# Side-chain swaps in a minibinder against a DUF1876 protein

The target was a DUF1876 domain-containing protein from *Nonomuraea*, possibly a single domain of it. Its site comprised a long helical face, an adjacent strand and the loop joining them.

Target sequence: MEYKQWNIQIWISEDDEDAVTTATAVLFTADGKRHESVAHARRNPTDRPVPGIGDELAAGRALSNLASKLIEDGADDVAQLAGTA

Starting minibinder, 93 residues: SKVEKKFNLLKQLTQLELQAVILDANSGYYPMDPEEKKTQMENIIRRNMKLAKVLYIMLKKEAEKKGESVEEVDEEFEMIMEYLQGLYEEVSQ

The predicted pose of the binder on its target:
């Protein structure tokens, strides 16, 4: 039985002055490839701040984009393999 | 037809995924900047173009294996790719 481990790191930066949370999601695959996605959550300045909501939204948006990029790469690879048959 | 239904399902899923991004982007508390909304929508459309190609290859091989014409598969694939490309160009403006 063989195991592979992939790691996703999410870096969150909060800018209280602009009411913006930035999330950077980075995936490192076992074969050395690196995939990155950056996303933001900007609160309207007139809305009451609630701790953590920006973190959740920015991180979720970044992870959604990263998942889409992985599927796109996988679909490209499947199409190339089928085309050589 | 079975081929038409499968490509139409991918078309419907694309429409729903884009609507979900629009709802998120236009939320009253944490809207997206227009450029970020554009990028997320482009990623969905581009991904689904690639999935349409995989579906096309699979259905074409199935038809060939059965000795059936691939004309319907070719036609449906062209239609969904034209639709997706049109969406991509509209979003990217």
């Amino acid at each position: 039985m063989e195991y592979k481990q992939w790691n996703i790191q999410i870096w969150i930066s909060e800018d209280d002055e602009d009411a913006v949370t930035t999330a950077t999601a980075v995936l490192f695959t076992a074969d050395g490839k690196r995939h990155e996605s950056v996303a933001h959550a900007r609160r309207n300045p007139t809305d009451r701040p609630v701790p953590g909501i920006g973190d959740e939204l920015a991180a979720g948006r970044a992870l959604s984009n990263l998942a889409s990029k992985l599927i796109e790469d996988g679909a490209d690879d499947v199409a190339q393999l089928a085309g050589t048959a | 037809s079975k081929v038409e239904k499968k490509f139409n399902l991918l078309k419907q899923l694309t429409q729903l995924e884009l609507q979900a991004v629009i709802l998120d982007a236009n939320s009253g508390y944490y809207p997206m900047d227009p450029e970020e909304k554009k990028t997320q929508m482009e990623n969905i459309i581009r991904r689904n173009m690639k999935l349409a190609k995989v579906l096309y290859i699979m259905l074409k091989k199935e038809a060939e294996k059965k000795g059936e014409s691939v004309e319907e598969v070719d036609e449906e694939f062209e239609m969904i790719m034209e639709y997706l490309q049109g969406l991509y160009e509209e979003v990217s403006q």

The binder met this site mainly through its second helix and the preceding loop. Each step modified the best design so far, called the parent, and was compared with it. All structures and binding effects described here were predicted computationally, not measured in a laboratory.

## Step 1: Glu36→Asn

The swap Glu36→Asn, in the binder's second helix, was predicted to impair binding. Glutamate had rested against target Ala39 and His40 and hydrogen-bonded to the histidine's backbone and side chain. The variant could not be placed reliably on the target, so a role for the lost negative charge remained an inference.

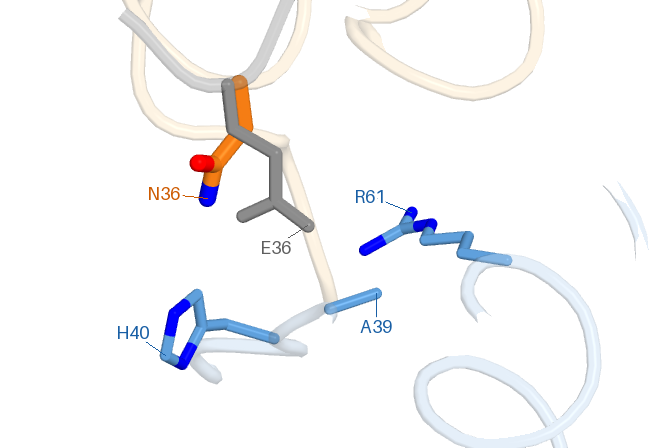
Glu36→Asn near target Ala39, His40 and Arg61, with the old side chain gray, the new one orange and target residues blue. Throughout, dashed lines are the polar contacts of just the one model drawn; the text counts only contacts that most of the models share.

## Step 2: Val54→Ile

With Val54→Ile, further along that helix, the design was expected to be a weaker binder. Valine had fitted against target Ala75 and Val78, whereas the variant had no dependable binding geometry. This hydrophobic patch may have lacked room for a larger branched side chain.

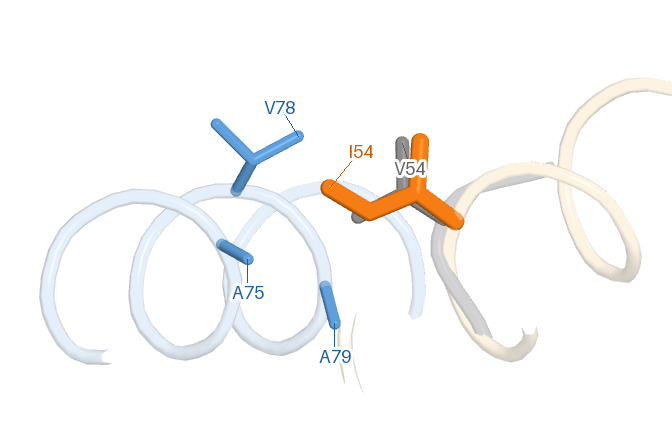
Val54→Ile beside target Ala75, Val78 and Ala79.

## Step 3: Gly28→Val and Arg47→Asn

Combining Gly28→Val in the loop with Arg47→Asn in the second helix impaired predicted binding. The glycine backbone had hydrogen-bonded to target Asn44, while arginine had bonded to target Ser68 and lain along Ile71 and Glu72. The new complex was uncertain; either a less flexible loop or asparagine's shorter reach could have been responsible.

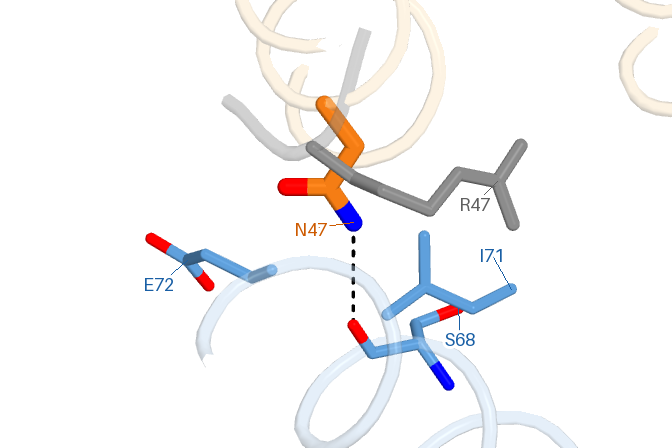
Arg47→Asn with target Ser68, Ile71 and Glu72.

## Step 4: Glu36→Asp and Leu51→Pro

The second-helix swaps Glu36→Asp and Leu51→Pro were together expected to give a weaker binder. Glutamate had engaged target His40 and leucine had covered target Ile71, but no convincing arrangement emerged for their replacements. Proline tends to disrupt helices, although this step alone could not separate the swaps.

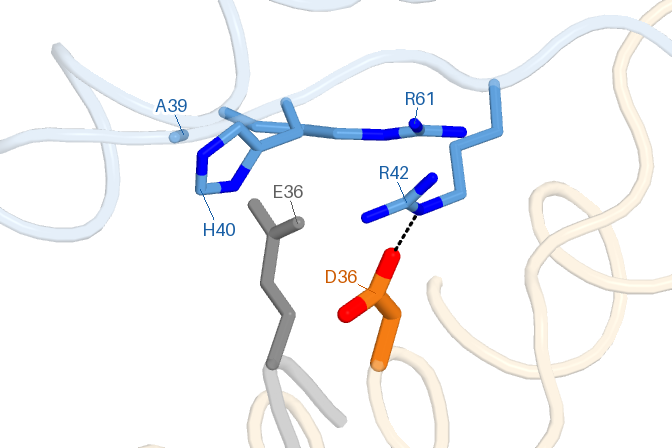
Glu36→Asp among target Ala39, His40, Arg42 and Arg61.

## Step 5: Glu36→Asp

On its own, Glu36→Asp was predicted to improve binding, and this design became the parent. Aspartate kept the charge and the hydrogen bonds to target His40 but no longer leaned on Ala39. Elsewhere, binder Lys50 and Leu51 gained contact with target Ala75, Lys50 traded its salt bridge to target Glu72 for packing, and binder Tyr30 lost contact with target Arg42.

The shorter acid may have let the helix settle more favorably. The result also implicated Leu51→Pro in the previous step's loss.

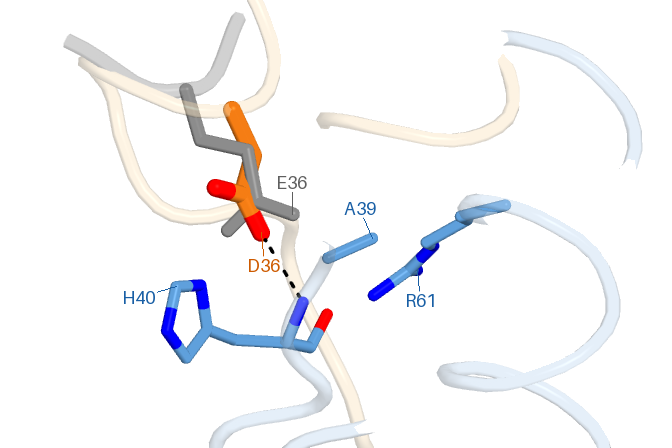
Glu36→Asp near target Ala39, His40 and Arg61.

## Step 6: Tyr29→Asp

A weaker binder was expected from the loop swap Tyr29→Asp. In the parent, tyrosine touched target Arg43 and Asp47 and hydrogen-bonded to the Arg48 backbone. Aspartate formed a main-chain hydrogen bond with target Asn44 but placed its charge beside Asp47, probably causing repulsion. Binder Lys61 also lost its bond to the backbone of target Ala82.

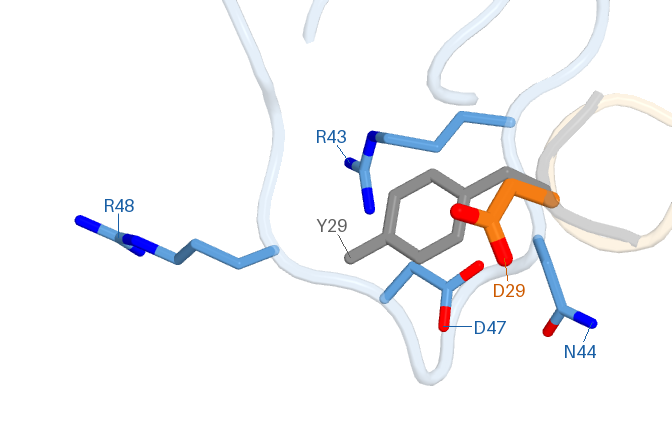
Tyr29→Asp with target Arg43, Asn44, Asp47 and Arg48.

## Step 7: Tyr30→Trp and Arg46→Gly

Pairing Tyr30→Trp in the loop with Arg46→Gly in the second helix was predicted to impair binding severely. Tyrosine had nestled among target Ala41, Arg43, Ile53, Gly54 and Leu57, and arginine had formed a salt bridge with target Glu72. The variant's position was unresolved. Tryptophan may have crowded the pocket, while glycine removed a charge and may have loosened the helix.

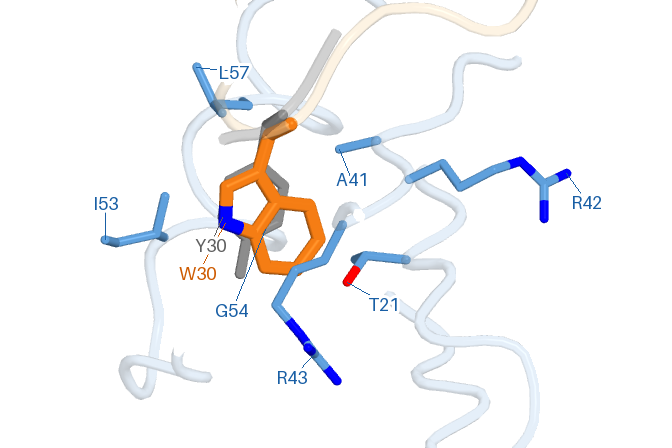
Tyr30→Trp amid target Ala41, Arg42, Arg43, Ile53, Gly54 and Leu57.

## Step 8: Gln40→Ser and Arg47→Lys

The design carrying Gln40→Ser and Arg47→Lys, both in the second helix, was expected to be a stronger binder, and both swaps were kept. Glutamine had hydrogen-bonded to target Ser64 and touched Asn65; serine bonded directly to Asn65. Lysine preserved arginine's packing against target Ser68, Ile71 and Glu72 without the Ser68 hydrogen bond. Binder Tyr29 lost its bond to target Arg48. Smaller polar side chains may have fitted better between the helices, but neither swap was tested alone.

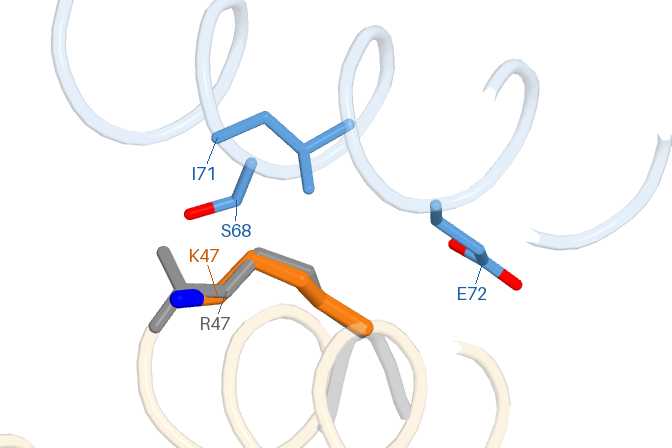
Arg47→Lys alongside target Ser68, Ile71 and Glu72.

## Step 9: Tyr30→Glu

Predicted binding was greatly impaired by Tyr30→Glu. Glutamate retained contact with target Ala41, Arg42, Arg43 and Leu57 and hydrogen-bonded to the Gly54 backbone, but the ring's packing against Ile53 and Gly54 disappeared. Binder Tyr29 reached target Ile53 and regained its Arg48 bond. Placing a charge in a partly hydrophobic pocket probably cost more than these contacts returned.

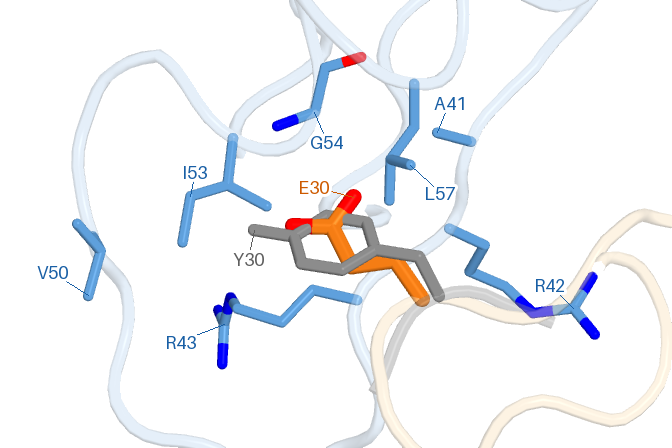
Tyr30→Glu among target Ala41, Arg42, Arg43, Val50, Ile53, Gly54 and Leu57.

## Step 10: Pro31→Ser

The loop swap Pro31→Ser was predicted to improve binding and was carried forward. Proline had only grazed target Arg42 and Arg61. Serine hydrogen-bonded to the Arg42 backbone through both its main chain and its hydroxyl, and its backbone also bonded to Arg61. Unlike proline, serine has a backbone NH, which plausibly helped the loop pair with the target strand.

Nearby, binder Tyr29 recovered its bond to target Arg48, and binder Tyr30 exchanged contact with target Leu57 for packing and a hydrogen bond at Val50.

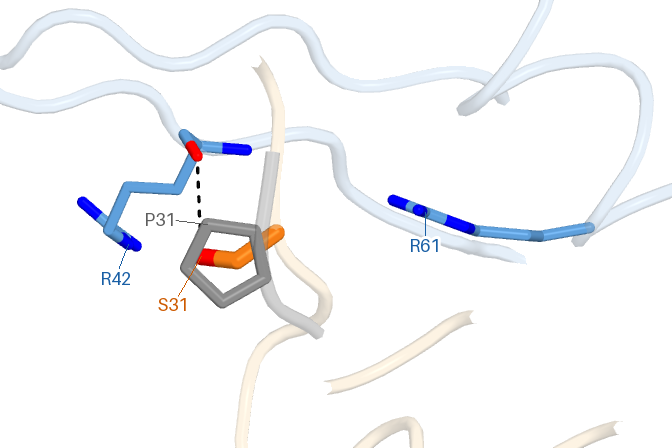
Pro31→Ser beside target Arg42 and Arg61.

## Step 11: Arg46→Met and Ile57→Leu

Introducing Arg46→Met and Ile57→Leu into the second helix was expected to yield a weaker binder. Methionine gave up arginine's salt bridge and scarcely reached target Glu72, whereas leucine met target Ala79 and Ala82 as isoleucine had. Binder Tyr30 shifted its packing from target Val50 to Leu57. The lost charge pair seemed the likelier cause, though it was not isolated.

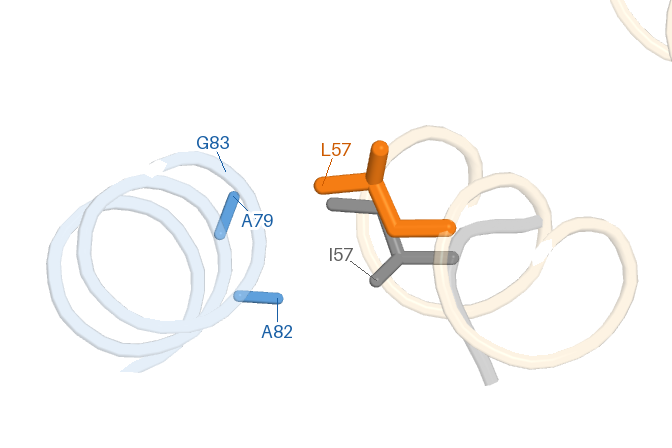
Ile57→Leu near target Ala79, Ala82 and Gly83.

## Step 12: Ser31→Ala and Leu51→Gly

Together, Ser31→Ala and Leu51→Gly were predicted to impair binding sharply. Alanine kept the loop's main-chain bonds to target Arg42 and Arg61 but lacked serine's hydroxyl bond. Glycine lost nearly all of leucine's contact with target Ile71 and Ala75, and binder Tyr30 left target Arg42 and Val50 for Leu57. A hydrophobic gap, a more flexible helix and a looser loop could all have contributed.

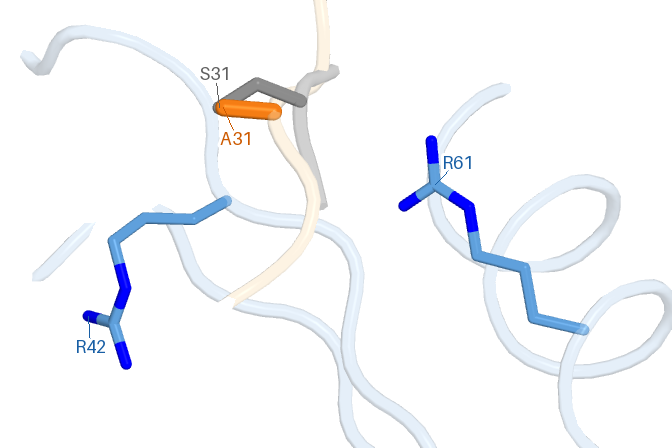
Ser31→Ala with target Arg42 and Arg61.

## Step 13: Tyr29→Asn

The Tyr29→Asn variant was expected to be a weaker binder. Asparagine still touched target Asp47, but a main-chain bond with Asn44 replaced tyrosine's bond to Arg48. Binder Tyr30 again traded target Arg42 and Val50 for Leu57. Since neutral asparagine fell short as aspartate had, repulsion alone could not explain this position; the ring's size and reach probably mattered.

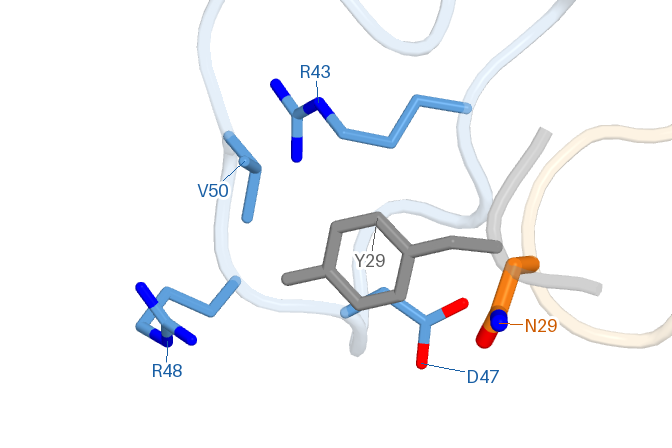
Tyr29→Asn near target Arg43, Asp47, Arg48 and Val50.

## Step 14: Lys47→Phe

With Lys47→Phe, the design was expected to be a far weaker binder. Lysine had stretched across target Ser68, Ile71 and Glu72, and no trustworthy complex was obtained with phenylalanine. A rigid, uncharged ring presumably suited this partly acidic surface less well than a flexible, positive chain.

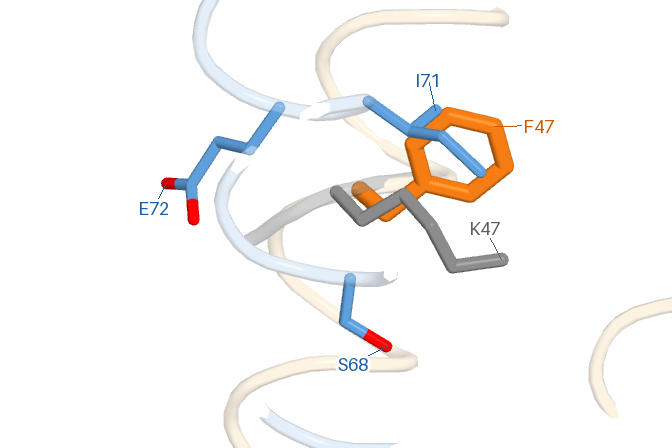
Lys47→Phe beside target Ser68, Ile71 and Glu72.

## Step 15: Gln85→Glu

Gln85→Glu, in the binder's third helix, left predicted binding essentially unchanged, and the parent was retained. Neither side chain made persistent contact with the target, consistent with the added charge having little effect.

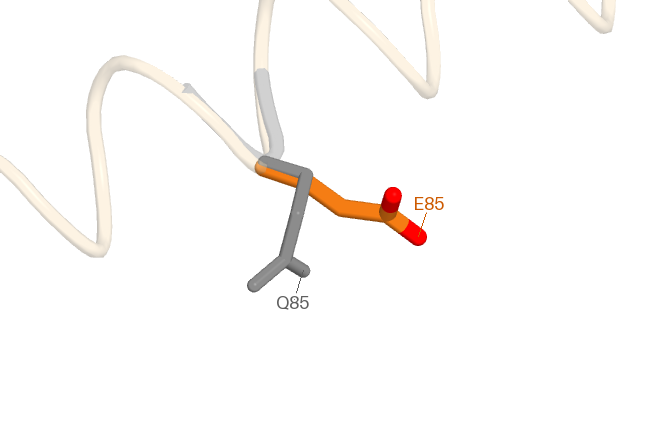
Gln85→Glu, with no target residue close enough to draw.

## Step 16: Glu71→Asp

Binding was predicted to stay about the same after Glu71→Asp, also in the binder's third helix, and the swap was not adopted. It shortened an acidic side chain that had no lasting target partner before or afterwards.

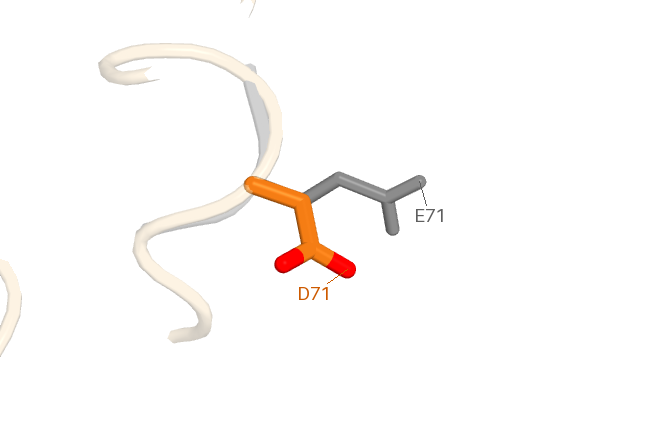
Glu71→Asp in the binder, with no target residue nearby to show.

## The resulting design

The best design arose at step 10 and carried Pro31→Ser, Glu36→Asp, Gln40→Ser and Arg47→Lys. Its interface was modelled with confidence, and it was expected to be a far stronger binder than the starting design.

Final sequence: SKVEKKFNLLKQLTQLELQAVILDANSGYYSMDPEDKKTSMENIIRKNMKLAKVLYIMLKKEAEKKGESVEEVDEEFEMIMEYLQGLYEEVSQ

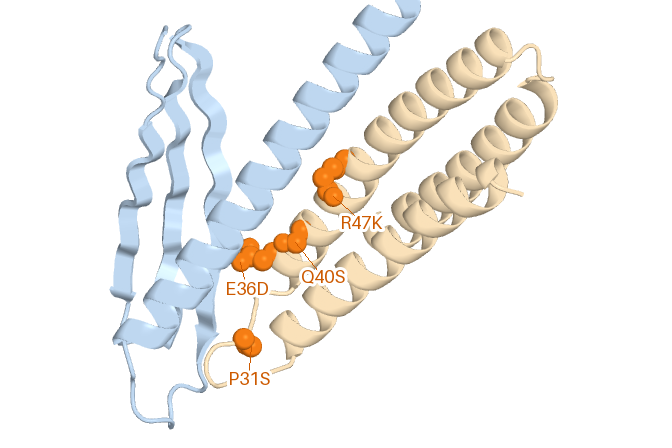
The final complex, with the target pale blue, the binder pale orange and side chains that differ from the start as orange spheres.

## What the predictions favored

In the binder's loop, the predictions favored tyrosines at 29 and 30, the first against the target loop and the second in the pocket between strand and helix. Serine at 31 and a short acid at 36 hydrogen-bonded to the target strand. Binder Asp24 and Asp33, never varied, formed salt bridges with target Arg61 and Arg42, respectively.

Along the second helix, the preferred pattern, drawn largely from paired swaps, was a small polar residue at 40, positive chains at 46, 47 and the untested 50 facing target Glu72 and Asp76, and aliphatic residues at 51, 54 and 57 covering the target from Ile71 to Ala82.

The single swaps argued against small polar residues at 29, glutamate at 30, asparagine at 36, phenylalanine at 47 and isoleucine at 54. Every design that introduced proline or glycine into the binding helix was also predicted to bind more weakly.